The site on holo-acyl carrier protein synthase from Malacoplasma penetrans poses a problem of mixed chemistry. Aromatic rings on its helices and loops lie among lysines, arginine and acidic side chains, so a binder must cover greasy surface without stranding the charges beside it. Our binder is a nanobody of 121 residues.

Target sequence: MNYKMEKTINKPNFNIGIDVTKIDYFVNKSDKFIKRLLTDNEYNQYLKIDNNLKPRFLASRWALKEATFKAINEFHKIFFINIEFIKNDNNSYTCTTFKNVKVSISYDGNQVFATAIYLN

Starting nanobody: QVQLVESGGRLVQTGGSLRLSCAASGDTDDLSEMGWFRQAPGKEREFVAAILYTMRFTYYADSVAGRFTISRDNAKNTVALQMNSLKPEDTAIYYCAAESSRSGTSGKVYWGQGTQVTVSS

Predicted structure:
């Protein structure tokens, strides 16, 4: 390593967010609640999900949005609710709102764990 | 259409407190989130605080967390921002804003005209 280059180390060029959400919280939510939580694209996906999996769908989208919001430190021009995700065929998730955000999700019983990394 | 009207901005001393209010009228059933942004002279408009109509969640910019509290009165369609421990850096025009997650013309944000907050030394 160059001694001169090590005098001033730049801050890390990323931020991280994590969230844990209970699936049972989203059982028996009204359509108005769901429409206020999801973007139009996410709502169209929601309508296609088997009824018994709809609470997990809602919990996953909420956890992803909250983890992403914690990771982004430049939330100057967008409200929380418009952070949008699409589930890919390989079961990964893509944030369509921010190209420089990568996410991952895991499930354990009644819990959804979401992580988000913002890459400057 | 949604109209937003802010009130409560004025001159206060450092360390003081101030309460801003925003009244929403018109087609408010479509709103999913309301909040406050601010713009100081020569700076970009920045997020301050927001409250979701669903989930009952509130969020704050790091610079105001612990000092500002956002709240909503469902009966009056009003959102308030309680501002405590004010600093000169809080001097800005404060704008009320609202957005729907259900917009076919997504990204439409309704803005108020703004209310001036000035914090003196």
């Amino acid at each position: 390593m160059n001694y001169k280059m090590e005098k001033t180390i730049n801050k890390p060029n990323f931020n991280i967010g994590i969230d844990v959400t209970k699936i049972d919280y989203f059982v028996n939510k009204s359509d108005k609640f769901i429409k206020r939580l999801l973007t139009d694209n996410e709502y169209n996906q929601y309508l296609k999900i088997d009824n018994n999996l709809k609470p997990r769908f809602l919990a996953s989208r909420w956890a992803l949005k909250e983890a992403t919001f914690k990771a982004i430190n430049e939330f100057h021009k967008i409200f929380f609710i418009n952070i949008e995700f699409i589930k890919n065929d390989n079961n990964s998730y893509t944030c369509t709102t921010f190209k420089n955000v990568k996410v991952s999700i895991s499930y354990d019983g009644n819990q959804v764990f979401a992580t988000a990394i913002y890459l400057n | 259409q949604v109209q937003l009207v802010e009130s409560g901005g004025r001159l206060v001393q450092t360390g003081g407190s101030l309460r801003l209010s925003c009244a929403a009228s018109g087609d408010t059933d479509d709103l999913s989130e309301m909040g406050w942004f601010r713009q100081a002279p020569g700076k970009e408009r920045e997020f301050v605080a927001a409250i979701l109509y669903t989930m009952r969640f509130t969020y704050y910019a790091d610079s105001v967390a612990g000092r500002f509290t956002i709240s909503r009165d469902n009966a009056k369609n009003t959102v308030a921002l309680q501002m405590n421990s004010l600093k000169p850096e809080d001097t800005a025009i404060y704008y009320c804003a609202a957005e729907s997650s259900r917009s076919g013309t997504s990204g439409k944000v309704y803005w108020g005209q703004g209310t001036q907050v000035t914090v003196s030394s």

Numbering runs sequentially along each chain, with no antibody scheme. None of these binders has been made or assayed; structures and binding effects alike are computed. A script chooses the substitutions, applying each set to the running best, which is initially the starting nanobody.

With the running best as the baseline, Leu31Glu/Glu33Met lowers predicted affinity. Both positions are in CDR1. Leu31 hydrogen-bonds through its backbone to the target's Arg36, while Glu33 lies against the target's Phe79 and Phe80 and bonds to the backbone of Phe80 and Ile81. Methionine cannot replace a carboxylate there, a plausible cost, but the mutant has no reliable pose to confirm it.

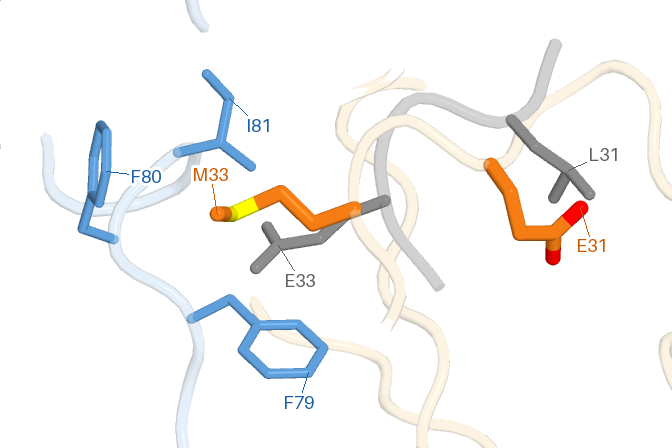
Glu33Met/Leu31Glu near the target's Phe79, Phe80 and Ile81, with old side chains in gray, new ones in orange and target residues in blue. These views use one predicted model apiece and draw its polar contacts as dashes; some don't hold up in repeat predictions, and the text doesn't count them.

According to the prediction, the Gly35Ile/Tyr53Phe mutant binds far worse than the running best. Gly35 in CDR1 only grazes the target's Phe79, and Tyr53 in CDR2 rests on its Arg36. A branched side chain may not fit in glycine's place, or the tyrosine hydroxyl may matter; with the pose uncertain, both remain possible.

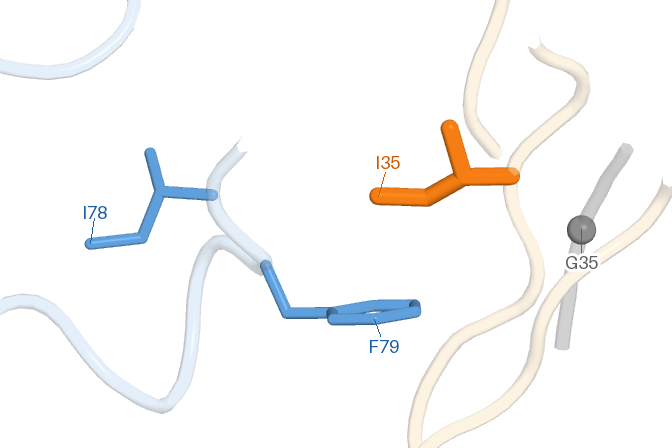
Gly35Ile beside the target's Ile78 and Phe79.

With Thr54Val/Met55Phe in CDR2, predicted affinity holds about steady. Valine, much the same shape as threonine, keeps the contacts with the target's Phe33 and Arg36. Phenylalanine retains methionine's hold on the target's Phe26, Phe33 and Trp62 but gives up Tyr25 and Leu37. This aromatic patch seems to accept either large hydrophobe. The starting design stays the running best.

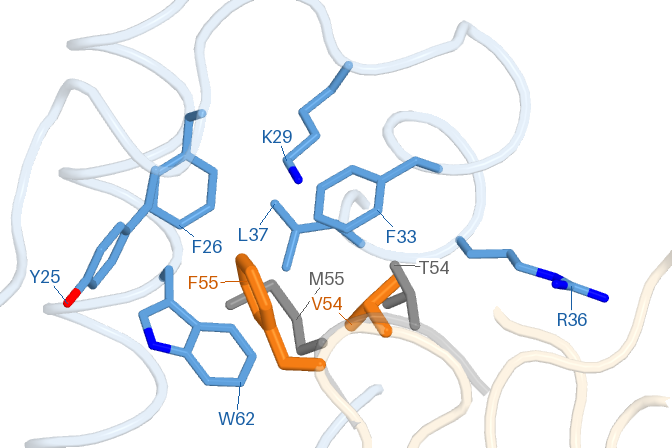
Met55Phe/Thr54Val among the target's Tyr25, Phe26, Phe33, Arg36, Leu37 and Trp62.

The binder with Tyr59Glu/Glu99Asp is a far weaker predicted hit than the running best, and cannot be placed with confidence. Tyr59 in CDR2 lies against the target's Phe69 and Phe80, poor company for a carboxylate. Glu99 in CDR3 touches the target's Phe79 and bonds to Asn82, so shortening it could also contribute.

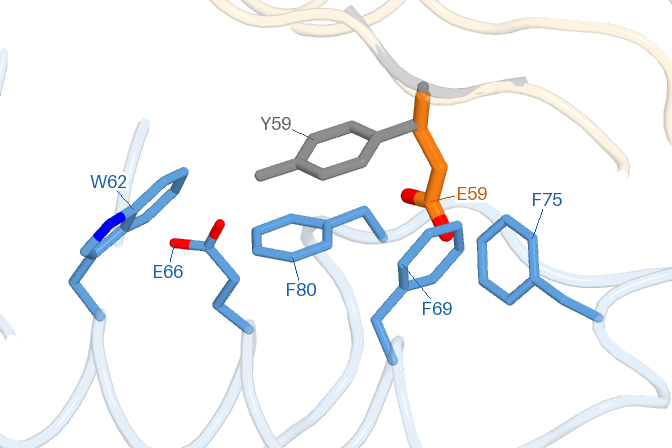
Tyr59Glu, laid onto the earlier design's pose, near the target's Trp62, Glu66, Phe69, Phe75 and Phe80.

Against the same baseline, Glu33Arg/Phe57Tyr/Glu99Ala/Arg102Pro lowers predicted affinity. It reverses the charge at binder position 33, adds a hydroxyl to the ring touching the target's Trp62 and Glu66, and removes the side chains that bond to its Asn82 and form a salt bridge with its Asp40. No dependable pose emerges, and the blame cannot be divided.

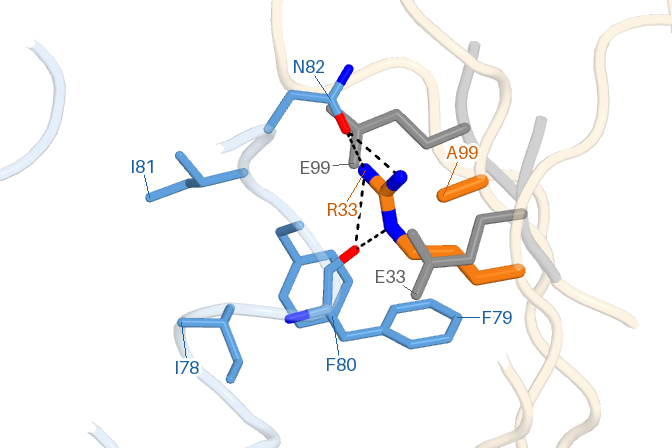
Glu33Arg/Glu99Ala beside the target's stretch from Ile78 to Asn82.

The Leu31Phe/Ser32Thr mutant is predicted to bind worse than the running best. Both CDR1 positions keep their contacts with the target's Arg36. Elsewhere, the binder's Ser101 loses its hydrogen bond to the backbone of target Lys35, while Glu44 gains a salt bridge to target Lys77 and Val109 reaches target Phe79. These mixed changes do not clearly explain the decline.

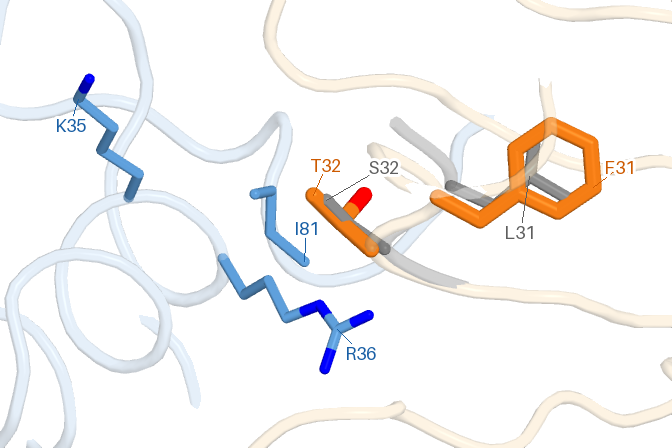
Ser32Thr/Leu31Phe near the target's Lys35, Arg36 and Ile81.

When the binder is modified through Met55Gly/Phe57Lys/Glu99Ala/Ser101Phe, its predicted affinity falls. CDR2 loses the methionine that fills the target's aromatic patch and the ring against its Trp62. CDR3 loses the residues that bond to the target's Asn82 and Lys35 backbone. Any of these could matter, and the pose is too uncertain to say which.

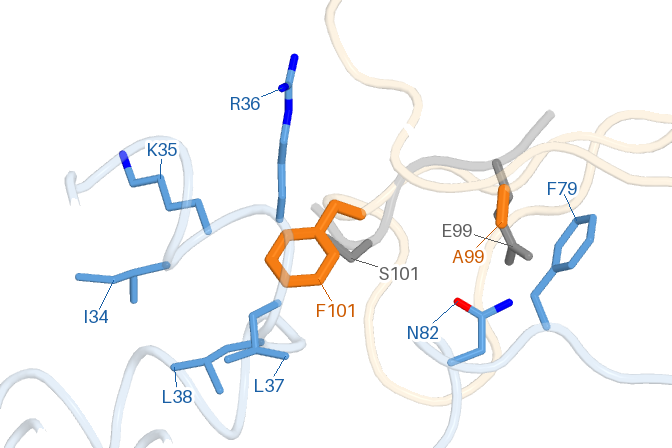
Ser101Phe/Glu99Ala near the target's Lys35, Arg36, Leu37, Phe79 and Asn82.

Carrying Glu33Tyr/Tyr59Phe, the binder is a much weaker hit in the prediction, with no trustworthy pose. Both original residues touch the target's Phe80. Position 59 loses only a hydroxyl, whereas position 33 trades its backbone-binding carboxylate for a bulky ring. That looks the harsher change, though neither is tested alone.

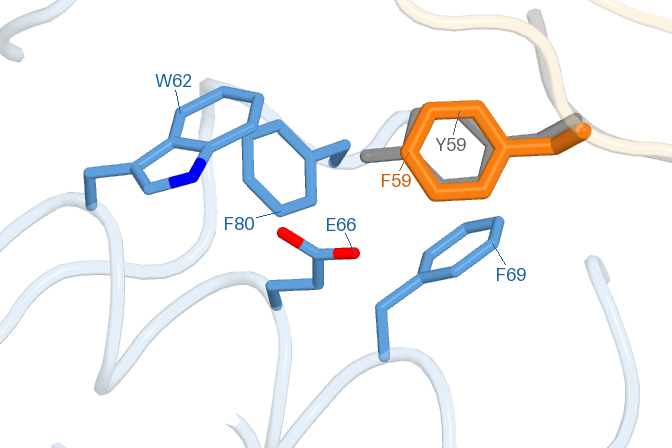
Tyr59Phe with the target's Trp62, Glu66, Phe69 and Phe80.

Relative to the running best, Ser32Ile/Tyr59Phe reduces predicted affinity. The binder's Glu33 is intact this time, yet the pose is again unresolved. Either isoleucine suits the spot beside the target's Arg36 less well than the small, polar serine, or Tyr59 needs its hydroxyl as well as its ring, or both.

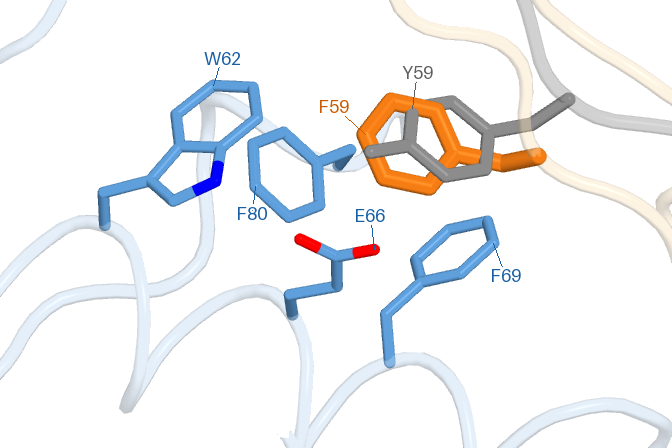
Tyr59Phe near the target's Trp62, Glu66, Phe69 and Phe80.

By the prediction, the Ser32Phe/Ser103Arg mutant binds far worse than the running best. Ser103 in CDR3 only brushes the target's Asp40, and an arginine there might in principle pair with it, but no convincing pose appears. As this is another enlargement of the binder's Ser32, I suspect crowding against the target's Arg36.

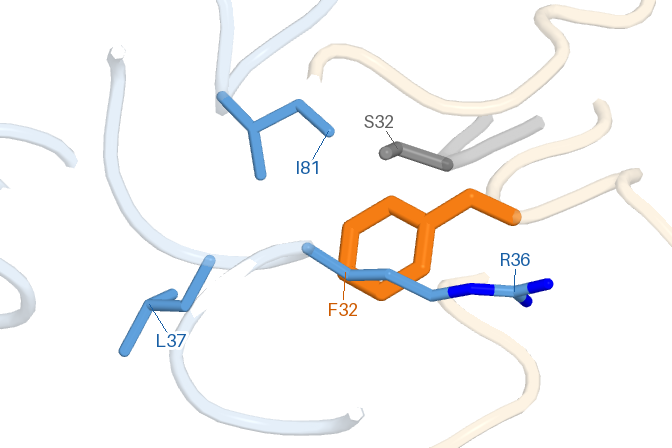
Ser32Phe beside the target's Arg36, Leu37 and Ile81.

With Thr28Phe/Ser100Lys, predicted affinity falls. Thr28 in CDR1 scarcely reaches the target's Arg36, Ser100 in CDR3 has no stable contact, and neither replacement finds one. The binder's Tyr53, however, comes off Arg36, so the effect may be indirect, through the shape of the loops.

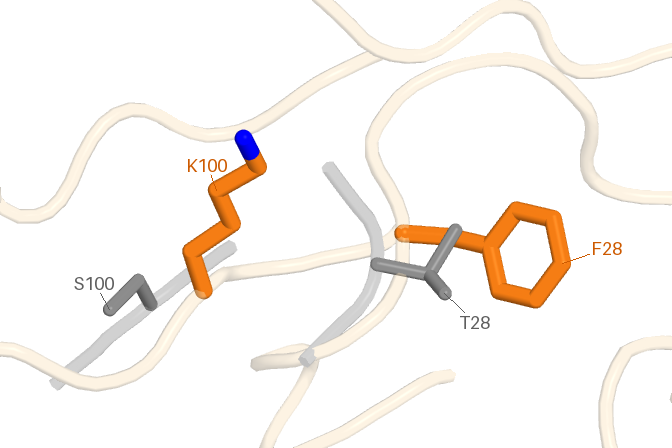
Thr28Phe/Ser100Lys, with no target residue close enough to be drawn.

The binder with Ser32Ile/Met55Gly is a far weaker predicted hit, and its placement is uncertain. Glycine offers nothing to the target's Tyr25, Phe26, Phe33, Leu37 and Trp62, all of which methionine touches. That fits a need for hydrophobic bulk at binder position 55, although Ser32Ile is already suspect.

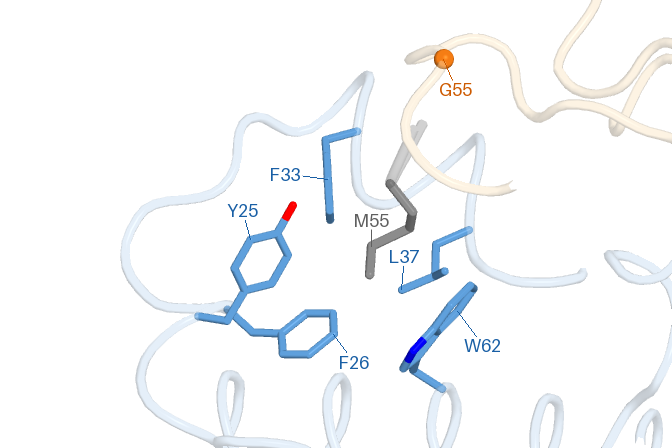
Met55Gly, laid onto the earlier design's pose, facing the target's Tyr25, Phe26, Phe33, Leu37 and Trp62.

With the running best as the baseline, Thr54Val/Met55Phe/Phe57His/Val109Ile raises predicted affinity. The first two substitutions pack as they did when they were neutral together, which points to the other two. Histidine keeps a ring against the target's Trp62 and hydrogen-bonds to its Glu66, which phenylalanine could only touch. Position 109 in CDR3 has no stable contact before or after, so His57 is the likelier contributor, though it is not isolated. All four carry forward in the new running best.

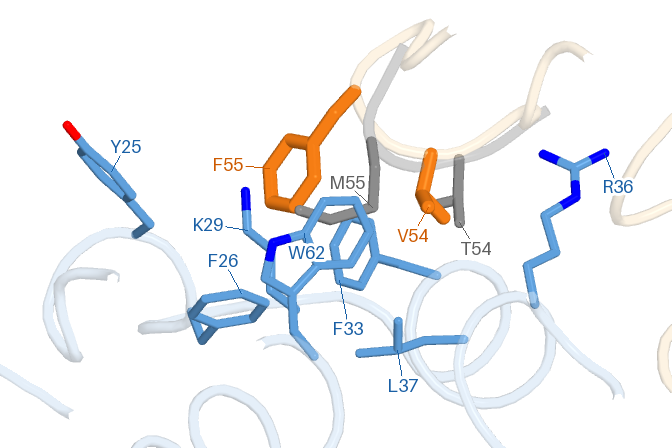
Met55Phe/Thr54Val with the target's Tyr25, Phe26, Lys29, Phe33, Arg36, Leu37 and Trp62.

The Leu31Arg/Glu33Leu/Tyr53Asp/Tyr59Phe mutant is predicted to bind far worse than this running best. It puts a positive charge near the target's Arg36, removes the ring resting on that arginine, and strips polar groups from two residues against the target's Phe80. Without a credible pose, these liabilities cannot be ranked.

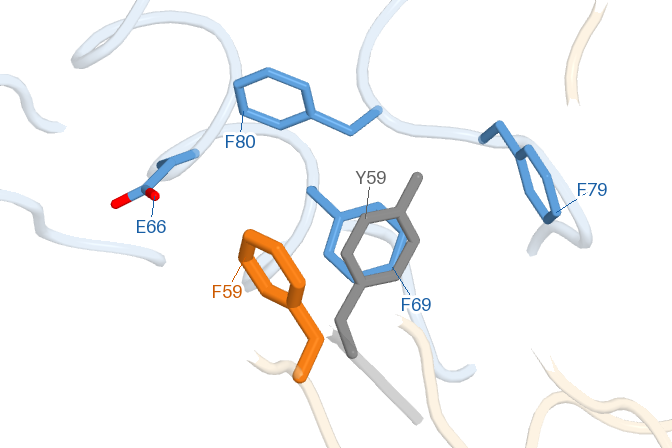
Tyr59Phe near the target's Glu66, Phe69, Phe79 and Phe80.

Modified through Glu99Asp/Gly104Pro in CDR3, the binder rises in predicted affinity. Aspartate keeps the contact with the target's Phe79 and the bond to Asn82, and now touches Ile81, as does the binder's Glu33. Proline gives up glycine's glancing contact with target Asp40 but may stiffen the loop. Both are kept. Since Asp99 is acceptable here, Tyr59Glu probably caused the earlier loss with that pair, although the background differs.

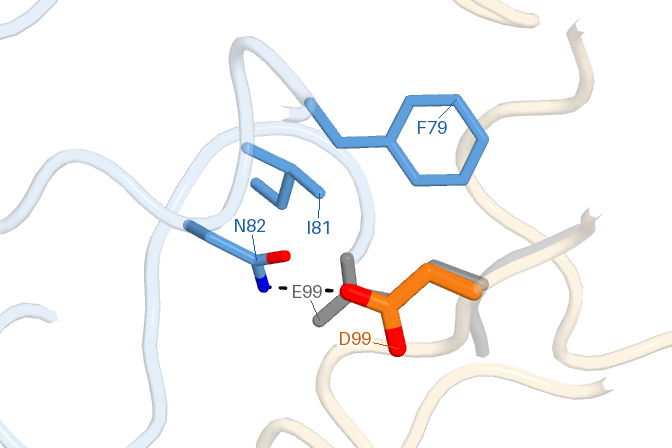
Glu99Asp beside the target's Phe79, Ile81 and Asn82.

The binder with Leu52Ala/Ala98Val is a stronger predicted hit than the running best. Leu52 in CDR2 sits against the target's Trp62 and Phe80, whereas alanine just skims Phe80; position 98 in CDR3 grazes target Phe79 either way. The gains lie elsewhere: the binder's Asp29 backbone bonds to target Lys32, Glu46 meets target Phe75, and Val54 reaches target Leu37, while Asp99 leaves target Ile81. Perhaps the smaller residue lets the surfaces settle together differently. Both substitutions join the running best.

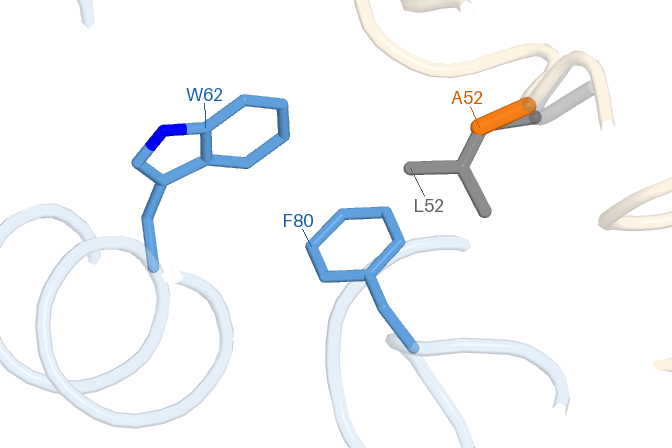
Leu52Ala facing the target's Trp62 and Phe80.

From that baseline, Asp29Glu/Tyr53Leu/Tyr59Asp/Ile109Thr sharply lowers predicted affinity and leaves no reliable pose. In the running best, Tyr59 both lies on the target's Phe69 and Phe80 and bonds to the Phe80 backbone, and Ile109 now touches target Phe79. More polar replacements probably suit those rings badly, though the substitutions at binder positions 29 and 53, beside the target's Arg36, may add to the loss.

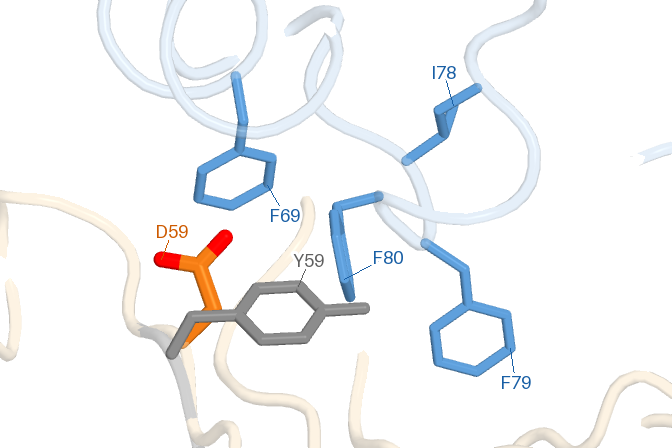
Tyr59Asp, laid onto the earlier design's pose, near the target's Phe69, Ile78, Phe79 and Phe80.

According to the prediction, the Ser32Asn/Tyr53His mutant binds worse than the running best. Both new residues stay on the target's Arg36 and add hydrogen bonds, asparagine to its backbone. But the binder's Leu31 loses its own bond to Arg36, and His57 and Tyr59 lose, respectively, their packing and hydrogen bond with target Phe80. The new bonds seem to come at the expense of the wider fit.

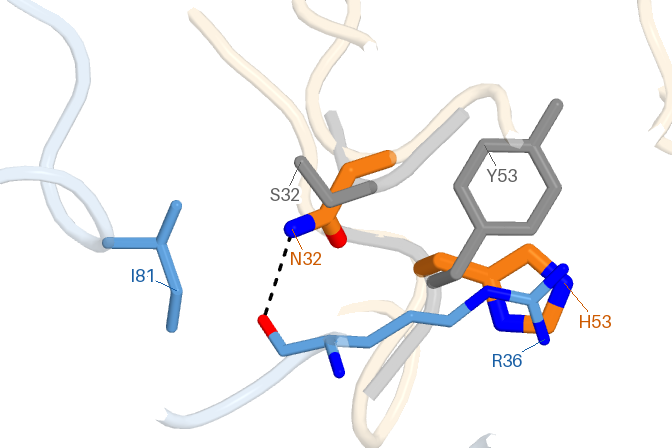
Ser32Asn/Tyr53His beside the target's Arg36 and Ile81.

The best design overall carries Leu52Ala/Thr54Val/Met55Phe/Phe57His/Ala98Val/Glu99Asp/Gly104Pro/Val109Ile. It is predicted to bind far better than the start, with a confidently modelled interface.

Final nanobody: QVQLVESGGRLVQTGGSLRLSCAASGDTDDLSEMGWFRQAPGKEREFVAAIAYVFRHTYYADSVAGRFTISRDNAKNTVALQMNSLKPEDTAIYYCAVDSSRSPTSGKIYWGQGTQVTVSS

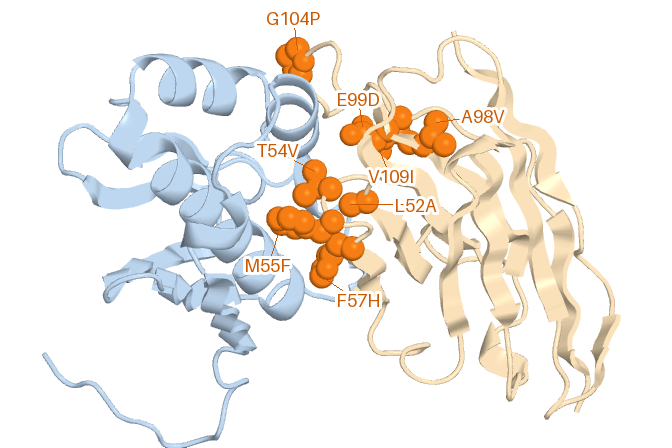
The whole final complex, with the target in pale blue, the binder in pale orange and side chains that differ from the start as orange spheres.

The predictions favor a binder that covers the target's aromatic surfaces and supplies polar partners at their edges, with the caveat that every substitution was judged in company. In CDR2, that means a large hydrophobe at 55 for the target's Phe26, Phe33 and Trp62, with valine accepted at 54 and alanine at 52. Position 57 suits a ring that can hydrogen-bond to target Glu66, and 59 a tyrosine for target Phe69 and Phe80. The target's Phe79 is surrounded by the binder's Glu33, Phe37, Ala50, Ala97, Asp99 and Ile109, while its Arg36 is held by the binder's backbone at 29 and 31, a small Ser32 and the ring of Tyr53.

The changes to avoid are emptying binder position 55, enlarging Ser32, and replacing Glu33, Tyr53 or Tyr59, since every mutant that does so has lower predicted affinity. An added hydrogen bond appears worthwhile only when the surrounding contacts survive it.